# A nanobody against a poly(A)+ RNA export protein

The starting design was a 123-residue nanobody that sat with its CDR3 loop along the strands of its target, a poly(A)+ RNA export protein from Opisthokonta. All structures and outcomes here were computed, not measured.

Target sequence: MDVAYPLLVVGTADRQVLVYDLNNPTAVFRTIASPLKWQTRVVSCFPTGKGFGMGSIEGRVAMQYVDEKEASNNFSFRCHRQDQGLSKNNTHIFPVNDISFHPVYGTFSTAGGDGVISFWDGDSKTRLKSLDAAGGPISCTAFNKNGSLFAYAVSYEWSKGHTGMTANHPNKIMLHQTKDEEVKRRPRK

Starting nanobody, numbered sequentially rather than by an antibody scheme: QVQLVESGGGLAKPGGSLRLSCVATGTFYSINTMGWYRQAPGKDRELVAEITSGGRANYADSVKGRFTISRDDAKNAVYLQMSDLKSEDTAVYYCNIIDSPFIPKRDIDIDYWGQGTRVTVSS

The two are predicted to dock like this:
Amino acid sequence: MDVAYPLLVVGTADRQVLVYDLNNPTAVFRTIASPLKWQTRVVSCFPTGKGFGMGSIEGRVAMQYVDEKEASNNFSFRCHRQDQGLSKNNTHIFPVNDISFHPVYGTFSTAGGDGVISFWDGDSKTRLKSLDAAGGPISCTAFNKNGSLFAYAVSYEWSKGHTGMTANHPNKIMLHQTKDEEVKRRPRK
Amino acid sequence: QVQLVESGGGLAKPGGSLRLSCVATGTFYSINTMGWYRQAPGKDRELVAEITSGGRANYADSVKGRFTISRDDAKNAVYLQMSDLKSEDTAVYYCNIIDSPFIPKRDIDIDYWGQGTRVTVSS
Repeated sequence: MDVAYPLLVVGTADRQVLVYDLNNPTAVFRTIASPLKWQTRVVSCFPTGKGFGMGSIEGRVAMQYVDEKEASNNFSFRCHRQDQGLSKNNTHIFPVNDISFHPVYGTFSTAGGDGVISFWDGDSKTRLKSLDAAGGPISCTAFNKNGSLFAYAVSYEWSKGHTGMTANHPNKIMLHQTKDEEVKRRPRK
Repeated sequence: QVQLVESGGGLAKPGGSLRLSCVATGTFYSINTMGWYRQAPGKDRELVAEITSGGRANYADSVKGRFTISRDDAKNAVYLQMSDLKSEDTAVYYCNIIDSPFIPKRDIDIDYWGQGTRVTVSS
């Protein structure tokens, strides 16, 4: 689930999104069928409170507006995939584990099971930057209040077998100082 | 503005055949990939087949040798010829189109989805 007052969004196991208005929290304001028909991994509110992004286990993101008058601005796209040349026969597909919105620009990050973080501008529909793979799945992300820092957690998987297990295999929290060119909106097409 | 209209679903017996069609209308940059996905009750959607603008097809292992995908770029249409149908093929089948802008790697490729057409295979 995620919140950007007064908006609260909850992803369900039945591939639905429950939308609440926190000014009247006892009733569901709206139920939206997920445009991504795979298991939902993450929902994240726009900073404006007008909509939300969602990511699935199948390497797709959807950007959804709550108001039906804005539905023409809805879109989805593929991400966190490893293509094998010109053929898609060997495409490896990773889950989208987190989405974080830049608090000033309203651009967003996606973090994948492939260990990649990408920054996107949803308005111009442009990929802004991808960070080098972190060597393990990214489990969560956050911008600080002004968007100058970006934190992400890299998960370590336990090795098989317990002989040789060491304390040197912790999850890591990484800090990235953002550059404007990585997170600033682009001109519309 | 973009609308995908599927047709050709219905009831079939095991070993039978169906041909699914999907026609896309609206404003596109450049249709790169067209394909078919399916979803059985209680399961996640899965890729069945997809075909690139260059004519290269990719099939799920479960349908290789039984299903054939093709496209007609003049009509913005994609077809799925399904042969030797099995009860496991019972699902709602969804058309998918990937619209790619001219600036690769910089621009987001946009997904479009149809509403689905039901295929039921039963004896």

In CDR3, Ile108 nestled against target Phe77, Trp120, Lys125 and Thr126, and Asp111 formed a salt bridge with target Arg60. Framework residues Tyr37, Arg45 and Trp113 gathered around target Trp38. Each round mutated the best design so far, called the parent.

## CDR3 and the neighboring loops

Round 1 paired A57G in CDR2 with D109R in CDR3, and predicted affinity weakened. Ala57 had made no lasting contact, while Asp109 had grazed target Ser76, Phe77 and Arg78. The variant could not be placed reliably. Repulsion from target Arg78 was one possible cause, and a loop loosened by glycine was another.

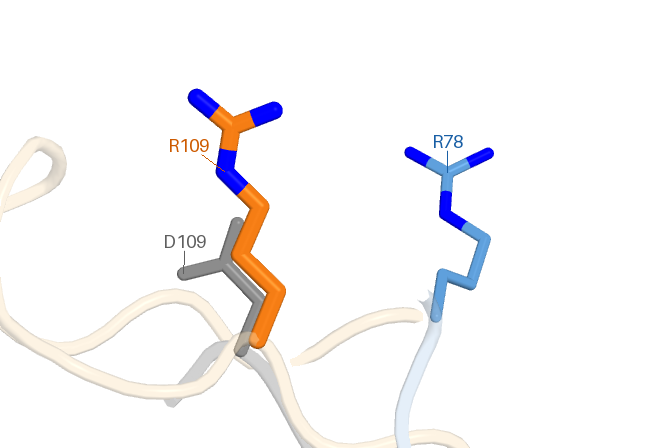
D109R near target Arg78, with the old side chain gray, the new one orange and target residues blue. Dashes in these pictures mark polar contacts in a single prediction; only those that persist from model to model count as bonds in the text.

In round 2, the T33L and P101R mutant looked like an improvement in predicted binding. Leu33 in CDR1 just reached target Arg78, where threonine had made no steady contact. Pro101 had only brushed target Lys189, whereas Arg101 hydrogen-bonded to the backbone of target Ser124 and lay against Thr126. Binder Asp107 also gained a salt bridge to target Arg127. Arginine's reach plausibly helped, though neither mutation was tested alone. Both were carried forward.

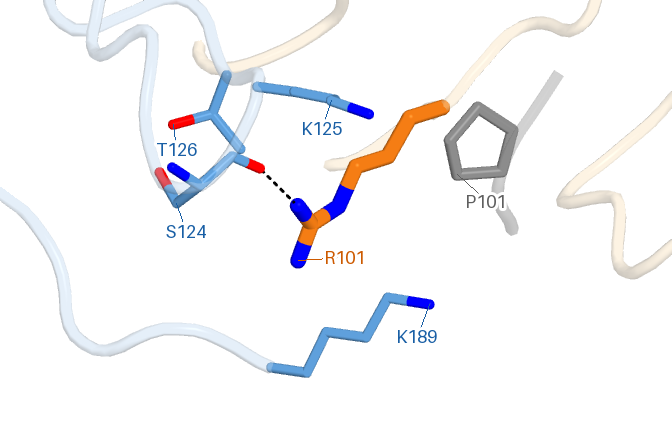
P101R with target Ser124, Lys125, Thr126 and Lys189.

Applied together in round 3, R101L and K105M were predicted to be highly detrimental to binding. Lys105 had only skimmed target Arg127 and Leu128, but Arg101 had supplied a hydrogen bond that a leucine side chain cannot make. That loss may have mattered, although no dependable pose emerged to show it.

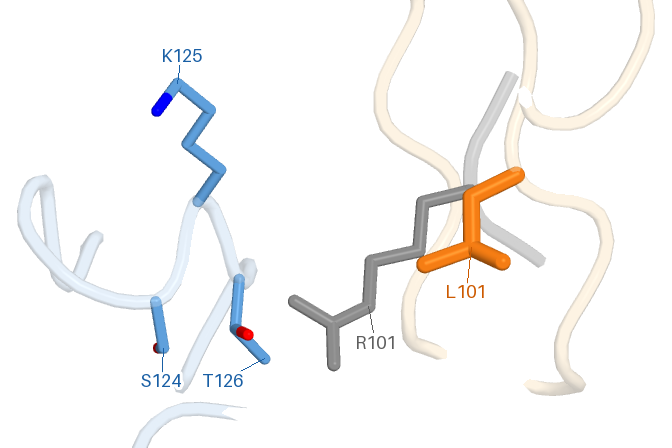
R101L with target Ser124, Lys125 and Thr126.

With D111E in round 4, binding was expected to fall far below the parent's. Glutamate kept the salt bridge to target Arg60 and the backbone pairing with Ser76, added a salt bridge to Arg78, and lost contact with Phe77. These contacts did not explain so large a drop.

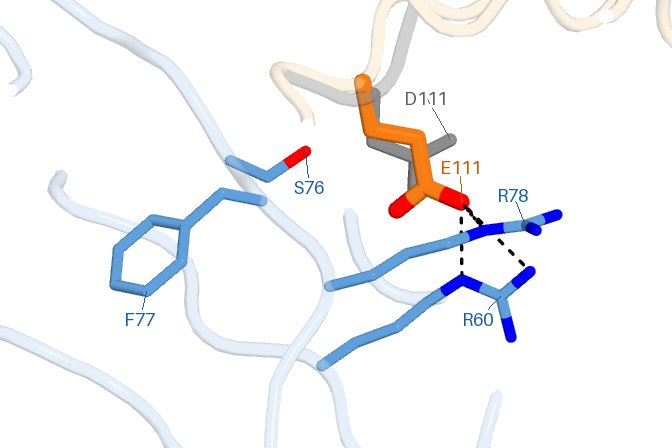
D111E with target Arg60, Ser76, Phe77 and Arg78.

The predicted affinity conferred by R101S and R106K in round 5 trailed the parent's badly. Ser101 lost arginine's hold on target Ser124 and Thr126. Arg106 had paired its backbone with target Arg127 and leaned on Arg186 despite their like charges, while Lys106 merely grazed Arg127. Both side chains were shorter, and either could have loosened this stretch of CDR3.

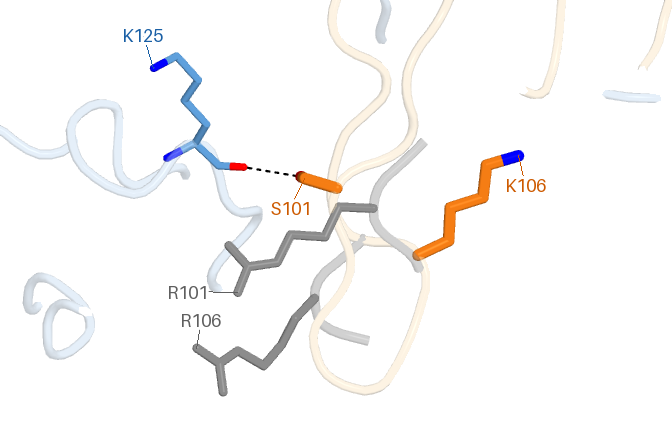
R106K and R101S near target Lys125, with the old binder laid onto the new pose.

## CDR3 positions 107 to 111 and their surroundings

For I108L in round 6, the computed binding verdict was unfavorable. Leucine kept isoleucine's contacts with target Phe77, Trp120 and Lys125, added Phe75 and Thr126, and paired its backbone with Lys125. Touching more residues evidently did not ensure a better fit. Isoleucine's β-branched shape may have suited this extended segment better.

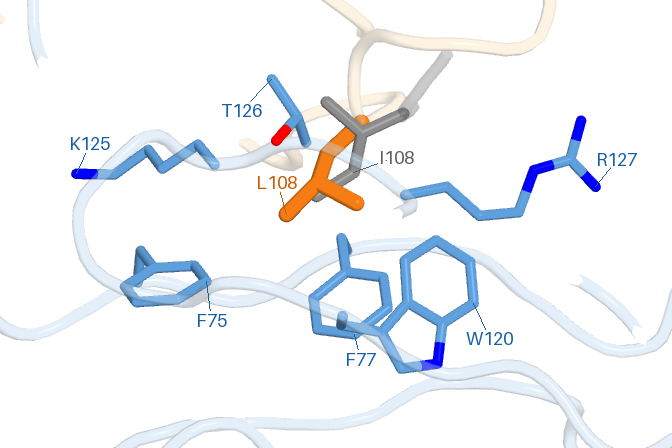
I108L with target Phe75, Phe77, Trp120, Lys125, Thr126 and Arg127.

Round 7 tried D111N, which sharply weakened predicted affinity. Asp111 had bridged to target Arg60 and hydrogen-bonded with Ser76, but the variant had no trustworthy pose. Asparagine is nearly the same size and uncharged, which suggested that negative charge mattered beside the target's arginines.

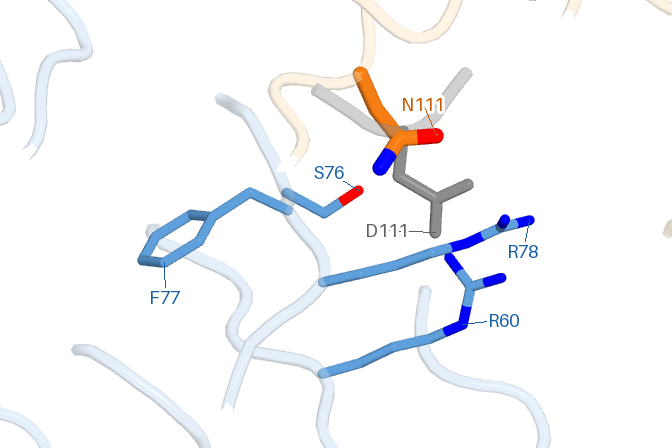
D111N with target Arg60, Ser76, Phe77 and Arg78.

In round 8, the D107L mutant looked like a big step backward for modelled binding. Asp107 had held target Arg127 through a salt bridge and a backbone hydrogen bond. Leucine could not form the bridge, but with the variant's placement uncertain, the cause of the drop stayed open.

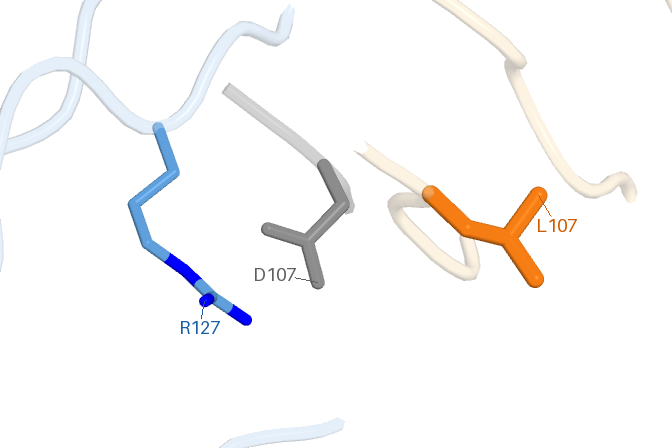
D107L with target Arg127.

In round 9, D107P with I110L was predicted to benefit binding. Pro107 rested against target Arg127 in place of aspartate's polar contacts, and binder Arg106 gained contact with the same residue. Leu110 touched target Lys125 as isoleucine had. The salt bridge was therefore dispensable here, so its loss alone seemed a poor explanation for round 8. Proline may have stiffened the loop in a useful shape, though its share could not be separated from that of Leu110. Both joined the parent.

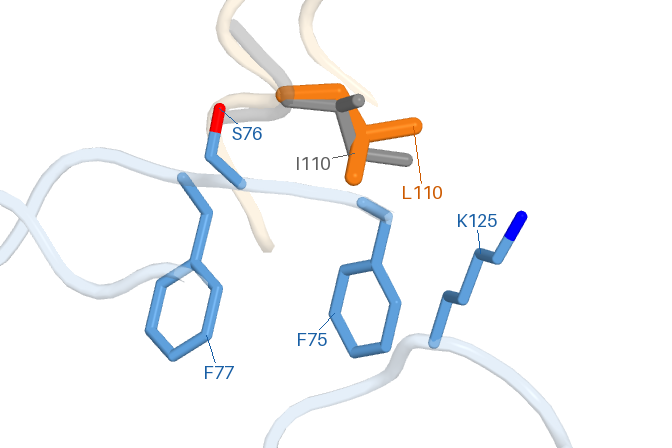
I110L with target Phe75, Ser76, Phe77 and Lys125.

## Around target Arg78 and Thr126

Once L33V and I98N were introduced in round 10, binding was expected to decrease. Val33 lost leucine's light touch on target Arg78, while Asn98 still lay against it. Binder Asn96 and Asp111 gained polar links to that arginine, but contacts from Arg101 to target Thr126, Leu110 to Lys125 and Asp111 to Ser76 disappeared. Reduced nonpolar cover around target Arg78 may have shifted the loop.

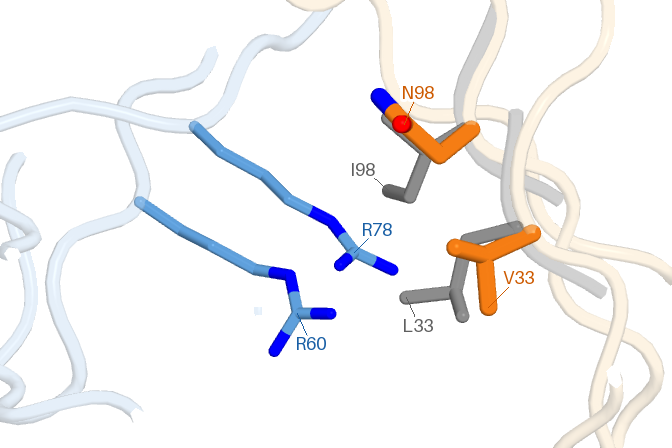
I98N and L33V with target Arg60 and Arg78.

Round 11 returned to D111E, and its predicted affinity exceeded the parent's. Glu111 bridged both target Arg60 and Arg78 and kept the backbone pairing with Ser76, though it lay less closely along that strand. Binder Tyr37 and Asn96 gained hydrogen bonds to target Arg78, while Leu110 lost contact with target Lys125.

The same double bridge had appeared in round 4, so it could not explain the gain by itself. The two parents differed only by D107P and I110L, which perhaps let the loop accommodate the longer acid. D111E was carried forward.

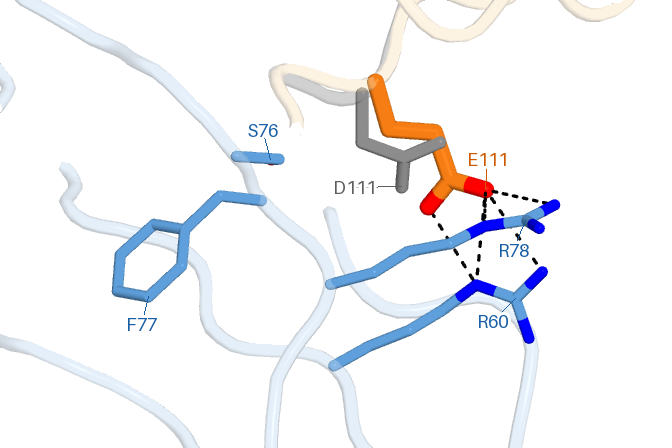
D111E with target Arg60, Ser76, Phe77 and Arg78.

For I103R in round 12, the computed verdict was neutral. A glancing contact with target Thr126 gave way to an equally faint one with Lys189, suggesting that this CDR3 position contributed little. The parent kept isoleucine.

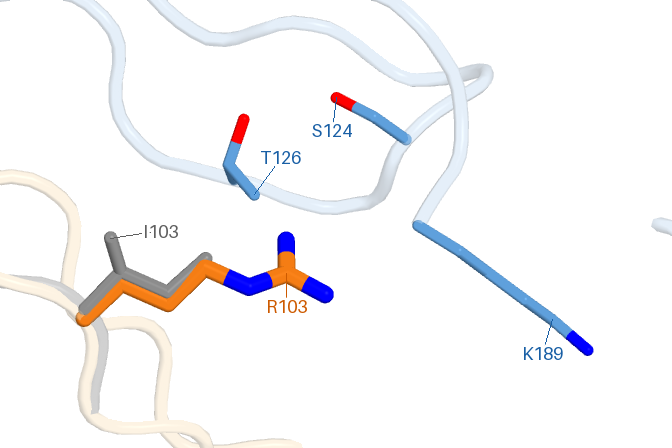
I103R with target Ser124, Thr126 and Lys189.

Round 13 tested L33I, which left predicted affinity essentially as it was. Both isomers only brushed target Arg78, probably too lightly for their branching to matter. Leucine stayed.

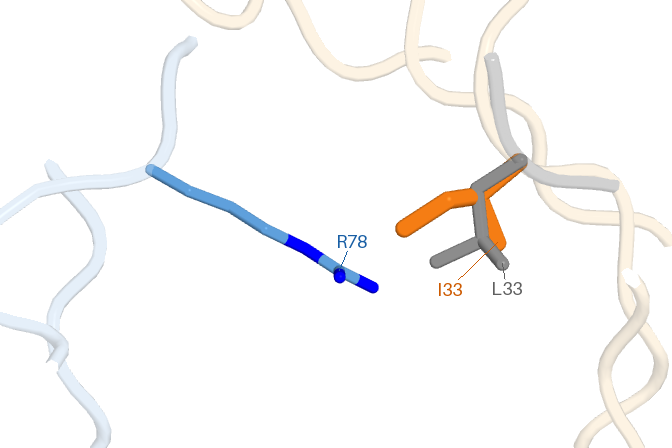
L33I with target Arg78.

In round 14, the N96L and I103L mutant looked like a major setback for predicted binding. Asn96 in CDR3 had hydrogen-bonded to target Arg78, whereas leucine hardly reached it. Leu103 lost the faint contact with target Thr126. Since position 103 had tolerated arginine, the missing hydrogen bond was the likelier cause, though it was not isolated.

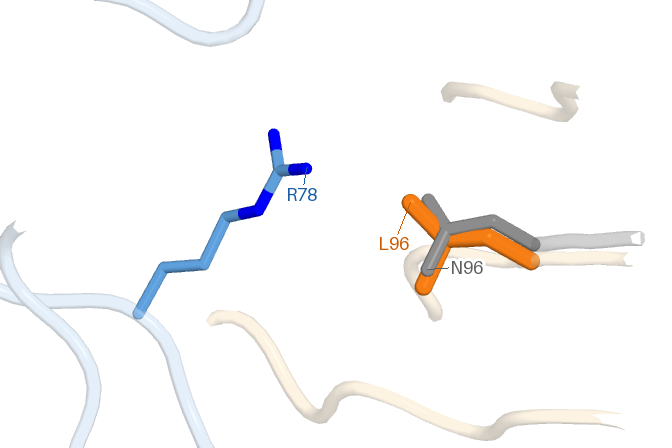
N96L with target Arg78.

## CDR2 and the target loop around Leu86

Applied in round 15, T52W and D109K were predicted to be strongly detrimental to binding, and no reliable pose was found. Thr52 in CDR2 had grazed target Leu86, and Asp109 had paired its backbone with target Arg78. Tryptophan may have been too bulky, or lysine may have been repelled. As in round 1, a positive charge at 109 came with a second mutation, leaving the blame uncertain.

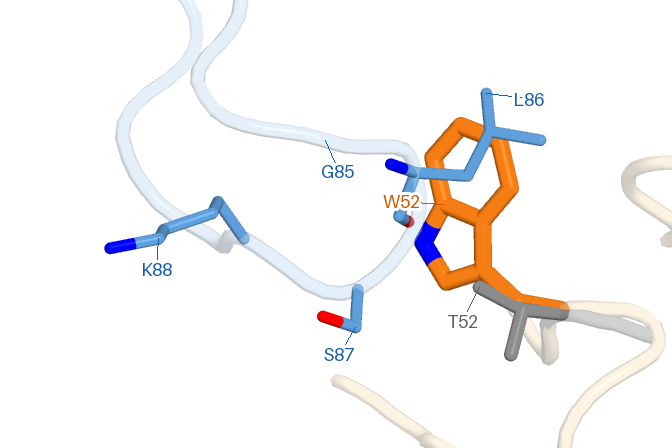
T52W with target Gly85, Leu86, Ser87 and Lys88, the variant laid onto the earlier design's pose.

With L33I and N58E in round 16, binding was expected to stay about level with the parent's. Ile33 moved from the fringe of target Arg78 to Gly85 and Leu86. In CDR2, Glu58 lay against target Leu86 and Lys88, where asparagine had met Asn89. Binder Glu50 and Arg56 also reached target Leu86. The added contact with this loop brought no clear gain, and the parent was retained.

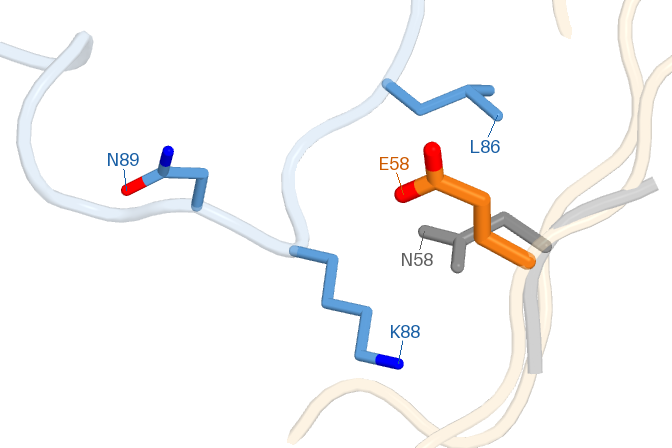
N58E with target Leu86, Lys88 and Asn89.

## The resulting interface

The best design came from round 11 and carried T33L, P101R, D107P, I110L and D111E. It was predicted to bind far better than the start, with moderate confidence in the modelled interface.

Final nanobody: QVQLVESGGGLAKPGGSLRLSCVATGTFYSINLMGWYRQAPGKDRELVAEITSGGRANYADSVKGRFTISRDDAKNAVYLQMSDLKSEDTAVYYCNIIDSRFIPKRPIDLEYWGQGTRVTVSS

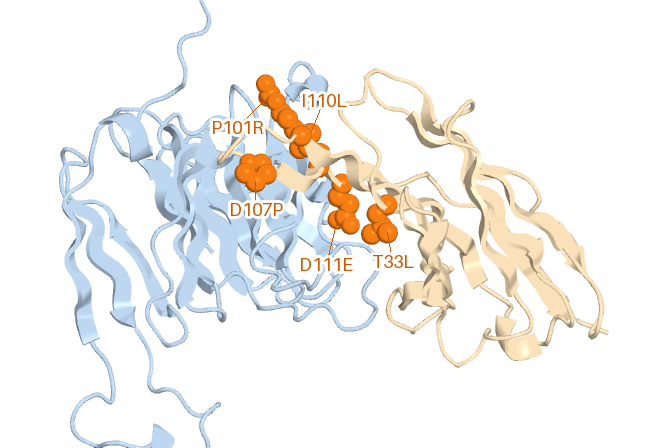
The final complex, with the target pale blue, the binder pale orange and side chains that differ from the start as orange spheres.

The predictions favored a CDR3 that paired its backbone with target Ser76 and Arg78 and offered polar partners to the nearby arginines. That meant an acid at binder position 111 for target Arg60, with glutamate preferred only once Pro107 and Leu110 were present, and hydrogen bonds from Asn96 and Tyr37 to target Arg78. Ile108 suited the patch formed by target Phe77, Trp120 and Lys125. The favored designs also kept Ile98 against target Arg78, long arginines at 101 and 106 along target Ser124 to Arg127, and the unmutated framework around target Trp38.

The predictions disfavored Asn111, Leu107 and Leu108. Less certainly, because the mutations came in pairs, they argued against positive charge at 109, bulk at 52, a nonpolar residue at 96, a polar one at 98, and shorter side chains at 101 or 106. Positions 33 and 103 tolerated some change, and extra contacts alone did not reliably improve predicted binding.